Edits to a Minibinder Against a DUF1842 Domain-Containing Protein

The target is a DUF1842 domain-containing protein from Burkholderiaceae.
Target sequence: MAEEVLVPSHIGHFHITGGQINWPPAAGIGPVMPSRTLNVTLHVQPGSSNVTGNGTLSVTYPGKPVQYIRTHFHGTVHVLGYGVGKAFQIFSLQGAPVHPMPGAPFVSHLVIDLKNIWGREGTATYTYEIGGVEPISGVIIKDADVSARWLVKEGIPVLED
Starting binder, a minibinder of 77 residues: SDEQVRQVFLALAKHGRVLLADGGGERLLRRIFERFEDPERMLEVARRAIPEIEDPQERRYARAIYRRFRRFHAESQ

Predicted complex (target, then binder):
């Protein structure tokens, strides 16, 4: 007898703030650190580990206008668990430019580590390296705080024997 | 399961530039390592996955990540 199973779609909204820049200032003297906020919306495909989404990185150097970097993210989500209290969720994402420019490098990596499956809290580590008109050179943000909110879309029915 | 462990490890290898950088990447790797209940099994799964990686740079990152996990395991005993 076939059993109908609904396979939900998850949409996550991630607000990623803080973190340490992997570029320490010289003792007593150093460059001023930029403010950074990364907002990401991710869609997890029903019944798969595939993830797609979009993000906007806001970077503010003192005395400069805010820079906005828009990114298409793609990758996978992984669950490793031994029960509810032991499970965790890792998003492994690579970024591509929303507006690609031939010959301009664009490298973006984002790893999100949630404390619970579809959880609200976690950390993220990410980097951006972007050439061209508004360059960002090798900025690595470590252990940024993640605040996530989830929307579960109506599932797609499938039959299982 | 072994496949879940394998897929996590392979995913991490794609991010070696971030994960193997000074200091902060190591903290993330330690948090991930600490979540495995059976670190010896995880290490065996990871070791077997490395030669299957086609991209030479990802394979080099995978080896480096594996060495970090081995060190974390030795420190925890």
The structures here are computed, and so is every change in binding: a model predicts them, and nobody has observed them in an experiment.

Q: We begin on helix 1 of the binder, at position 8, where a valine sits. Might the V8T variant be expected to bind the target more poorly?

A: No; binding should be about the same, so the starting design remains the working design. V8 packs against the target's H78. T8 still packs there, adds a hydrogen bond to H78 and reaches the target's L80 as well. Threonine is close to valine in size but carries a hydroxyl group. The likely reading is that this spot accepts either a greasy or a mildly polar side chain, and that the extra hydrogen bond brings little net gain.

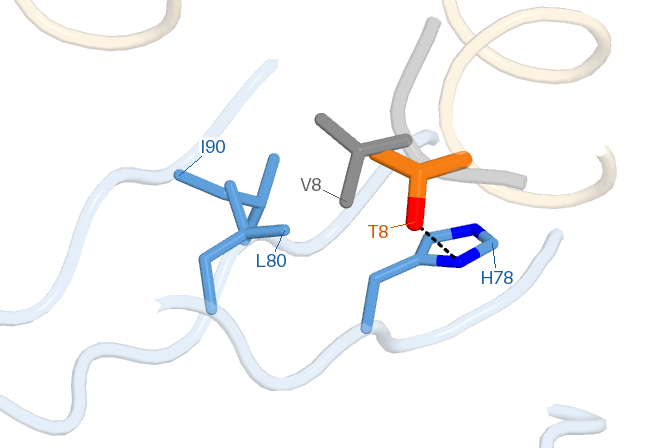
Close-up of V8T, with the old side chain in gray, the new one in orange and the target's H78, L80 and I90 in blue. In every panel, a dashed line is a polar contact in that particular model; the text goes by what most predictions agree on, which may be fewer bonds.

Q: Now to helix 2, and the arginine at position 31. How would R31N change the binder's engagement with the target?

A: It strengthens engagement, by the model's prediction, and N31 enters the working design. That may surprise you. R31 forms salt bridges with the target's D113 and D143 and a hydrogen bond to T123, while N31 makes only slight contact with D113 and T123. Nearby, the backbones of the binder's A21, G25 and R27 gain hydrogen bonds to the target's K142, Q20 and D143, though R27 loses its salt bridge with D143. The contacts at position 31 itself don't explain the gain; perhaps the new backbone bonds matter more than the lost charge pairs.

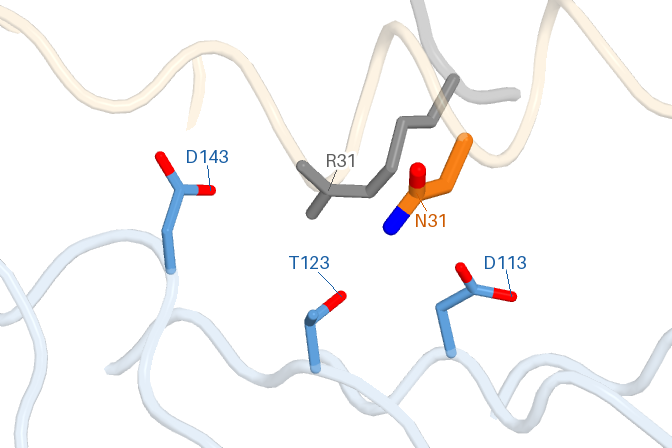
Close-up of R31N with the target's D113, T123 and D143.

Q: Go back to helix 1, near its end, where L19 sits. Would you be able to tell me whether L19P damages the interface between this binder and the target?

A: Yes, binding likely suffers, and by a large margin, so leucine stays. L19 packs against the target's T125. With P19 in place, the model can't settle on a trustworthy arrangement of the two proteins, so there are no new contacts worth reading. Proline has no backbone N-H to give to a helix and tends to disrupt one. The probable cause is therefore damage to the binder's own shape, more than the loss of one greasy contact.

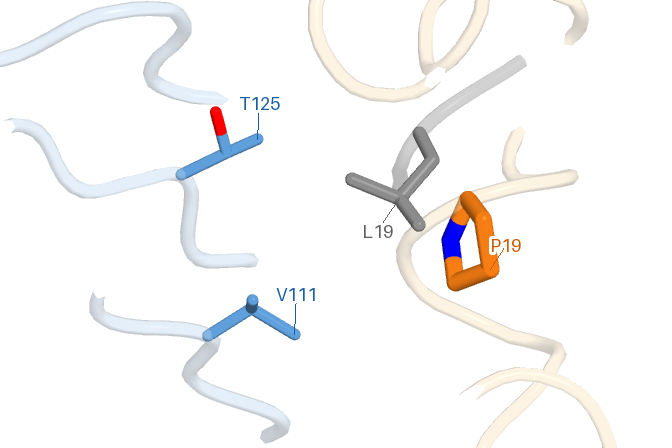
Close-up of L19P with the target's V111 and T125.

Q: Helix 1 gives way to a loop, and D22 is in it. Might the D22A variant be expected to bind the target more poorly?

A: No; binding should be similar, and the working design keeps its aspartate. The backbone of D22 hydrogen-bonds to the target's N22, a residue that happens to share its number. A22 has no lasting contact with the target, and the binder's V18 stops packing on T125. Even so, little changes overall. Alanine removes the acid group, so it seems the charge at this position contributes little.

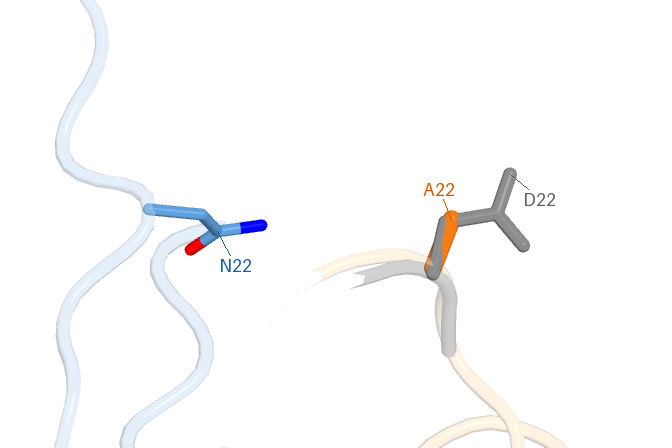
Close-up of D22A with the target's N22.

Q: Stay in that loop and look at G25, which has no side chain at all. How would G25Y change the binder's engagement with the target?

A: It weakens engagement, the model predicts, so the glycine stays. The backbone of G25 hydrogen-bonds to the target's Q20. Y25 loses that bond, and all it has in exchange is a faint brush with K142 and D143. A large aromatic ring has replaced a single hydrogen. The ring probably interferes with the close approach of the loop and finds no good surface of its own.

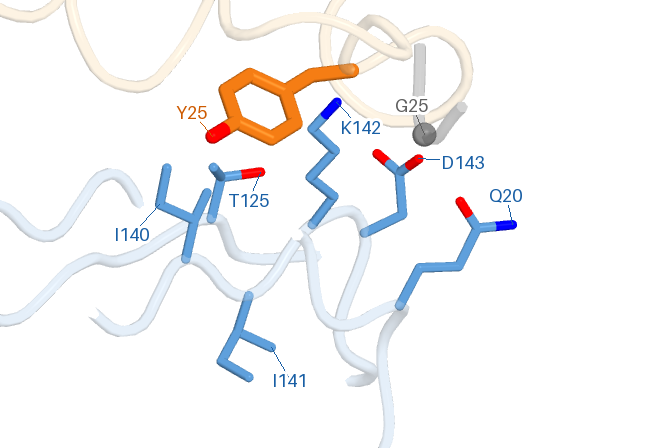
Close-up of G25Y with the target's Q20, T125, I140, I141, K142 and D143.

Q: This round makes two edits together, both on helix 1: valine to threonine at position 5, and valine to isoleucine at position 18. Would you be able to tell me whether V5T/V18I damages the interface between this binder and the target?

A: No, it likely benefits binding, and both edits are carried forward. V5 has light contact with the target's L80 and Y82, and T5 keeps only the L80 part. V18 packs on T125, Y126 and T127; I18 holds all three and adds H109 and I140. Isoleucine is one carbon larger than valine, so a better-filled greasy surface is a fair guess at the reason. Since the two edits arrive together, though, we can't say how much each contributes.

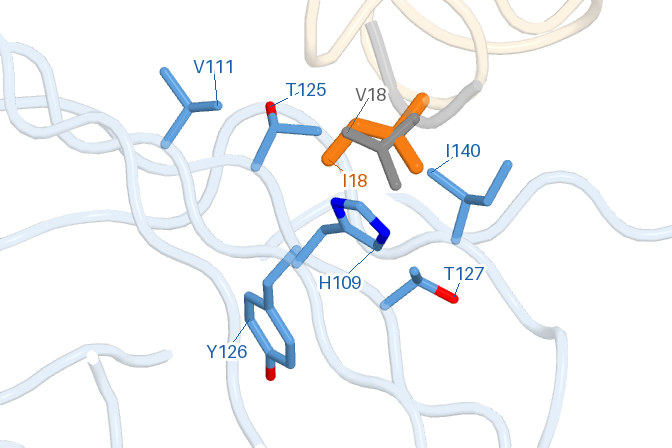
Close-up of V18I with the target's H109, V111, T125, Y126, T127 and I140.

Q: Next door on helix 1 is an arginine. Might the R17L variant be expected to bind the target more poorly?

A: Yes, poorer binding is expected, and R17 stays. It forms a salt bridge with the target's E129. L17 can't do that, and it only grazes H109 and I140. The loss of a positive charge facing an acidic residue is the simplest explanation. Other contacts shift too: the backbone of the binder's G25 gives up its hydrogen bond to K142.

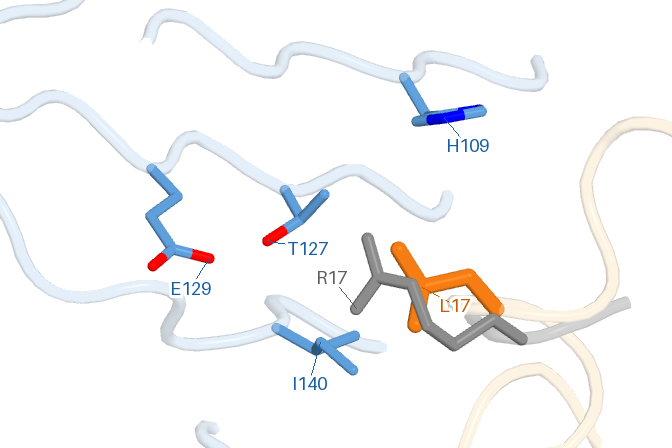
Close-up of R17L with the target's H109, T127, E129 and I140.

Q: What about the small alanine at position 21, where the loop begins? How would A21V change the binder's engagement with the target?

A: It weakens engagement, according to the prediction, and the working design is unchanged. The backbone of A21 hydrogen-bonds to the target's K142. V21 packs on I140 instead, but that backbone bond is gone, and so is the one from G25 to the same K142. Valine is bulkier than alanine, so it may hold the loop slightly away from where its backbone can bond.

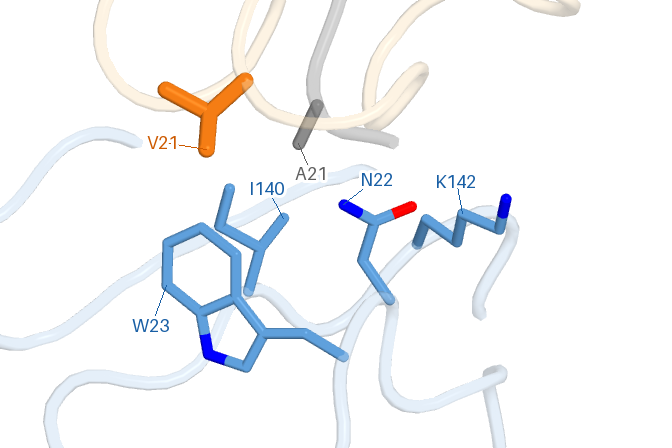
Close-up of A21V with the target's N22, W23, I140 and K142.

Q: Near the start of helix 1 is a neutral, polar glutamine. Would you be able to tell me whether Q4K damages the interface between this binder and the target?

A: No, it likely benefits binding, and K4 joins the working design. Yet the contacts seem to say otherwise. The side chain of Q4 hydrogen-bonds to the backbone of the target's V79 and packs on L80, whereas K4 keeps only the L80 packing. The edit adds a positive charge, but no acidic partner appears among its contacts, so the reason for the gain stays open.

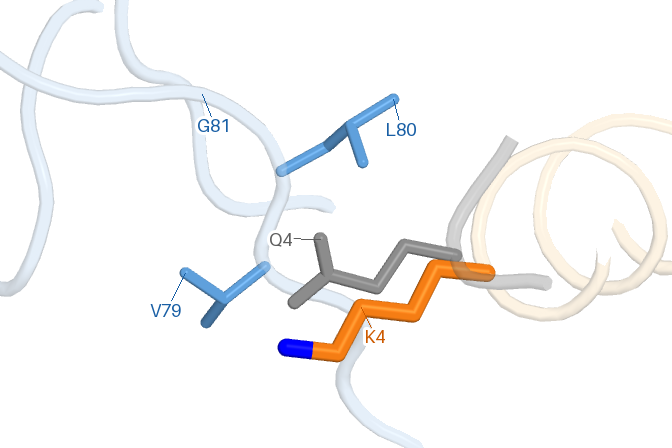
Close-up of Q4K with the target's V79, L80 and G81.

Q: On helix 2, L28 faces the target. Might the L28F variant be expected to bind the target more poorly?

A: Yes, poorer binding is expected, so leucine is kept. L28 packs on the target's V111, D113, T123 and A124, and its backbone hydrogen-bonds to D143. F28 packs on the same four residues but loses the backbone bond. Elsewhere, the binder's K4 and A21 lose their packing on L80 and I140. Phenylalanine is greasy too, so its larger ring, rather than any change in polarity, is the likely problem.

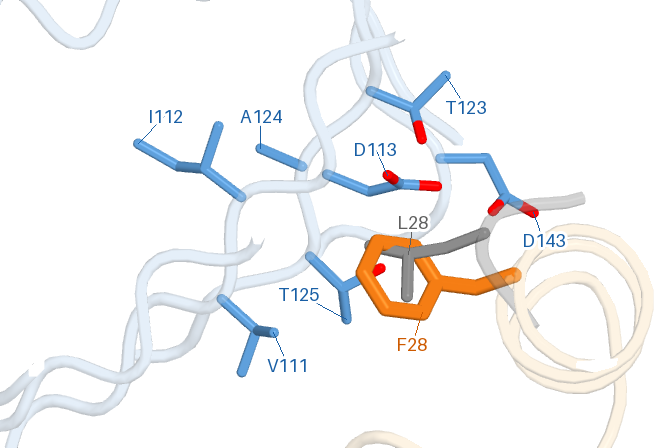
Close-up of L28F with the target's V111, I112, D113, T123, A124, T125 and D143.

Q: We return to the loop, this time to G23. How would G23D change the binder's engagement with the target?

A: It weakens engagement, the model suggests, and the glycine remains. G23 has only slight contact with the target's I21, N22 and W23, and D23 has no lasting contact at all. Around it, A21 no longer packs on I140 and the backbone of G25 loses its bond to K142. Aspartate brings both bulk and charge to a place that had neither, and the loop probably fits less closely as a result.

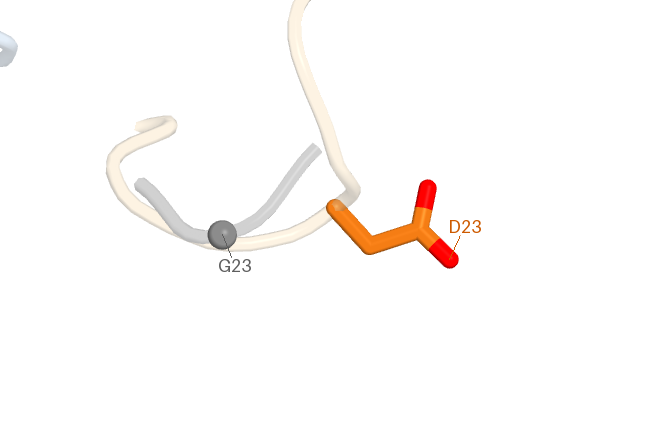
Close-up of G23D, with the old binder laid onto the new pose and no target residue near enough to be drawn.

Q: This round restores the arginine that the starting design had on helix 2. Would you be able to tell me whether N31R damages the interface between this binder and the target?

A: Yes, binding likely suffers, so asparagine stays. In the current working design, N31 hydrogen-bonds to the target's T123. R31 keeps that bond and regains salt bridges with D113 and D143, yet the prediction is still worse. The whole binder also shifts on the target, and K4, H15 and L19 lose packing on L80, H109 and T125. One possible reading is that the longer, charged side chain wins its own contacts at the expense of its neighbours.

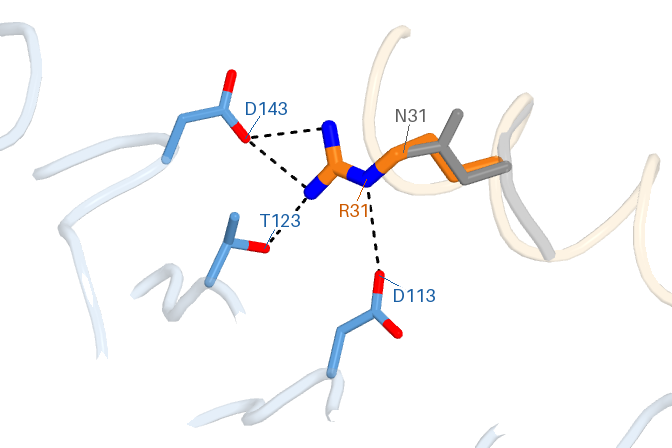
Close-up of N31R, with the old binder laid onto the new pose and the target's D113, T123 and D143.

Q: R27 opens helix 2. Might the R27D variant be expected to bind the target more poorly?

A: Yes, poorer binding is expected, and R27 stays in place. Its backbone and its side chain both hydrogen-bond to the target's D143, and it forms a salt bridge with D145. D27 keeps the backbone bond but loses the salt bridge, and its negative charge now lies close to that of D143. Swapping an attraction for a repulsion is a sensible explanation.

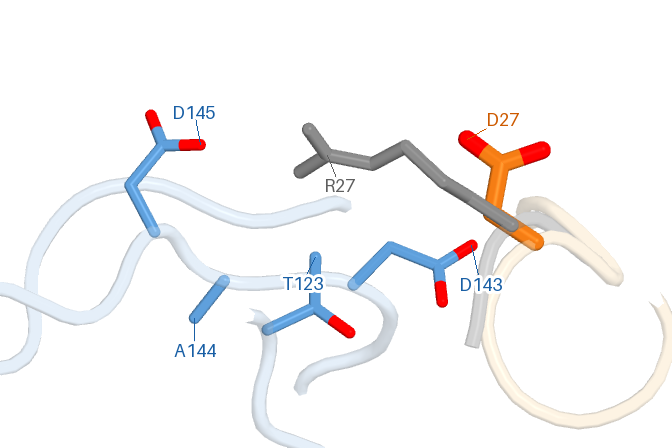
Close-up of R27D with the target's T123, D143, A144 and D145.

Q: Same position, but now with a small, neutral side chain. How would R27S change the binder's engagement with the target?

A: It weakens engagement severely, in the model's view, and the arginine is kept again. S27 still hydrogen-bonds to D143, but the salt bridge with D145 is gone, and the binder shifts on the target. Notice that serine fares worse than aspartate even though it repels nothing. Repulsion can't be the whole story, then. What both edits share is the loss of arginine's positive charge and reach. Why serine should be the worse of the two, the contacts don't make clear.

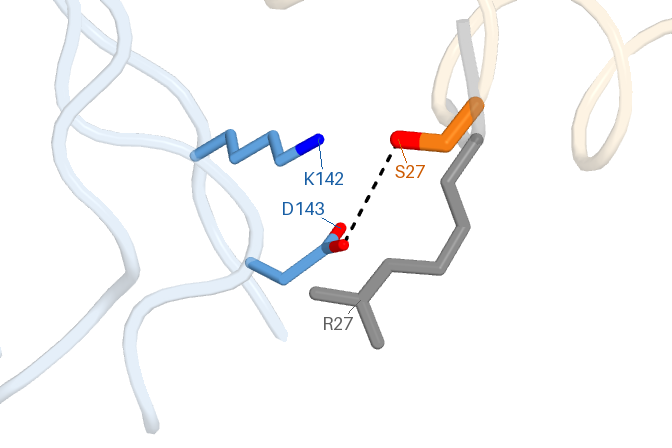
Close-up of R27S, with the old binder laid onto the new pose and the target's K142 and D143.

Q: Let us try the loop aspartate once more, with a greasy, branched side chain. Would you be able to tell me whether D22V damages the interface between this binder and the target?

A: No, binding likely holds at about the same level, and D22 stays. In the working design, D22 has only light contact with the target's N22. The backbone of V22 forms a hydrogen bond to N22, with no clear benefit. Alanine was also neutral here, so the side chain at this position seems to matter little.

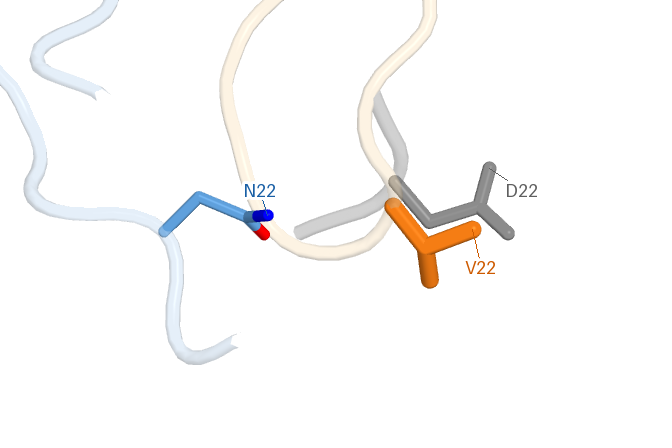
Close-up of D22V with the target's N22.

Q: Last, the histidine in the middle of the helix 1 contact surface. Might the H15Q variant be expected to bind the target more poorly?

A: No; it should bind better, and Q15 goes into the working design. H15 hydrogen-bonds to the target's S92 and H109 and packs on S92, H109 and V111. Q15 keeps both hydrogen bonds and the V111 packing, and its side chain adds a bond to the backbone of L93. It gives up packing on S92 and H109. Glutamine is polar and flexible, so the additional hydrogen bond may be what tips the balance.

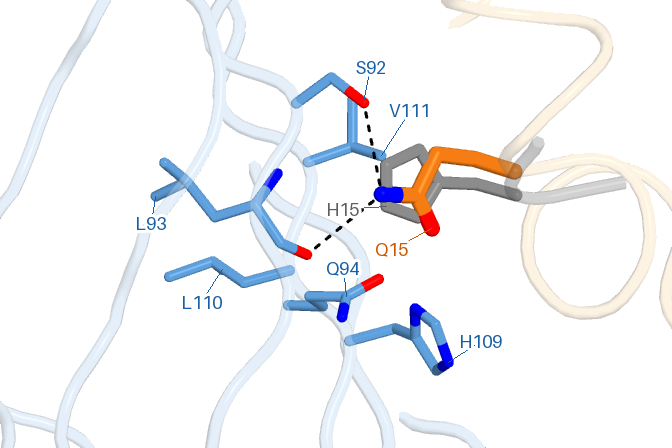
Close-up of H15Q with the target's S92, L93, Q94, H109, L110 and V111.

The final working design is the best of the series. It carries Q4K, V5T, H15Q, V18I and R31N, and is predicted to bind far better than the starting design.
Final binder sequence: SDEKTRQVFLALAKQGRILLADGGGERLLRNIFERFEDPERMLEVARRAIPEIEDPQERRYARAIYRRFRRFHAESQ

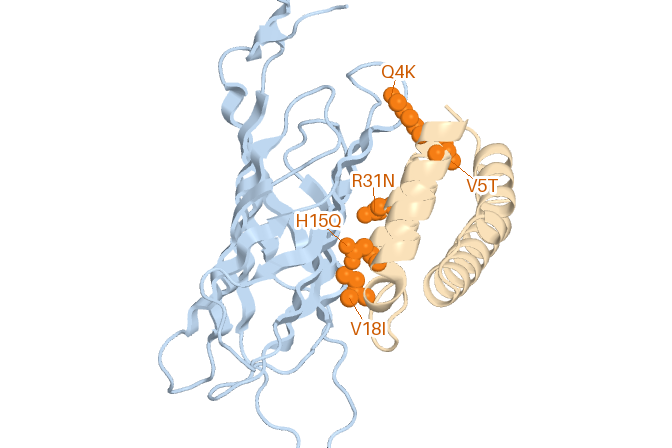
The whole final complex, with the target in pale blue, the binder in pale orange and the side chains that differ from the start shown as orange spheres.

What, then, does this target want from a binder? The predictions favor a greasy strip along helix 1 and into helix 2. L28 serves better than phenylalanine there, and I18 looks useful, though it was tested only together with V5T. Position 8 accepts valine or threonine. Among these, position 15 favors a polar side chain that can hydrogen-bond, with glutamine ahead of histidine.

Positive charge pays where it meets the target's acids: R17 opposite E129, and R27 opposite D143 and D145. It isn't a general rule, because asparagine beats arginine at position 31 in both directions of the swap, despite the salt bridges arginine makes. Lysine is favored over glutamine at position 4, for reasons the contacts don't show.

The loop between the helices should stay small, with A21, G23 and G25 left alone so that its backbone can lie close to the target; position 22 is more forgiving. Avoid proline at position 19, bulk or added charge at the loop's small residues, and any loss of the arginine at 27.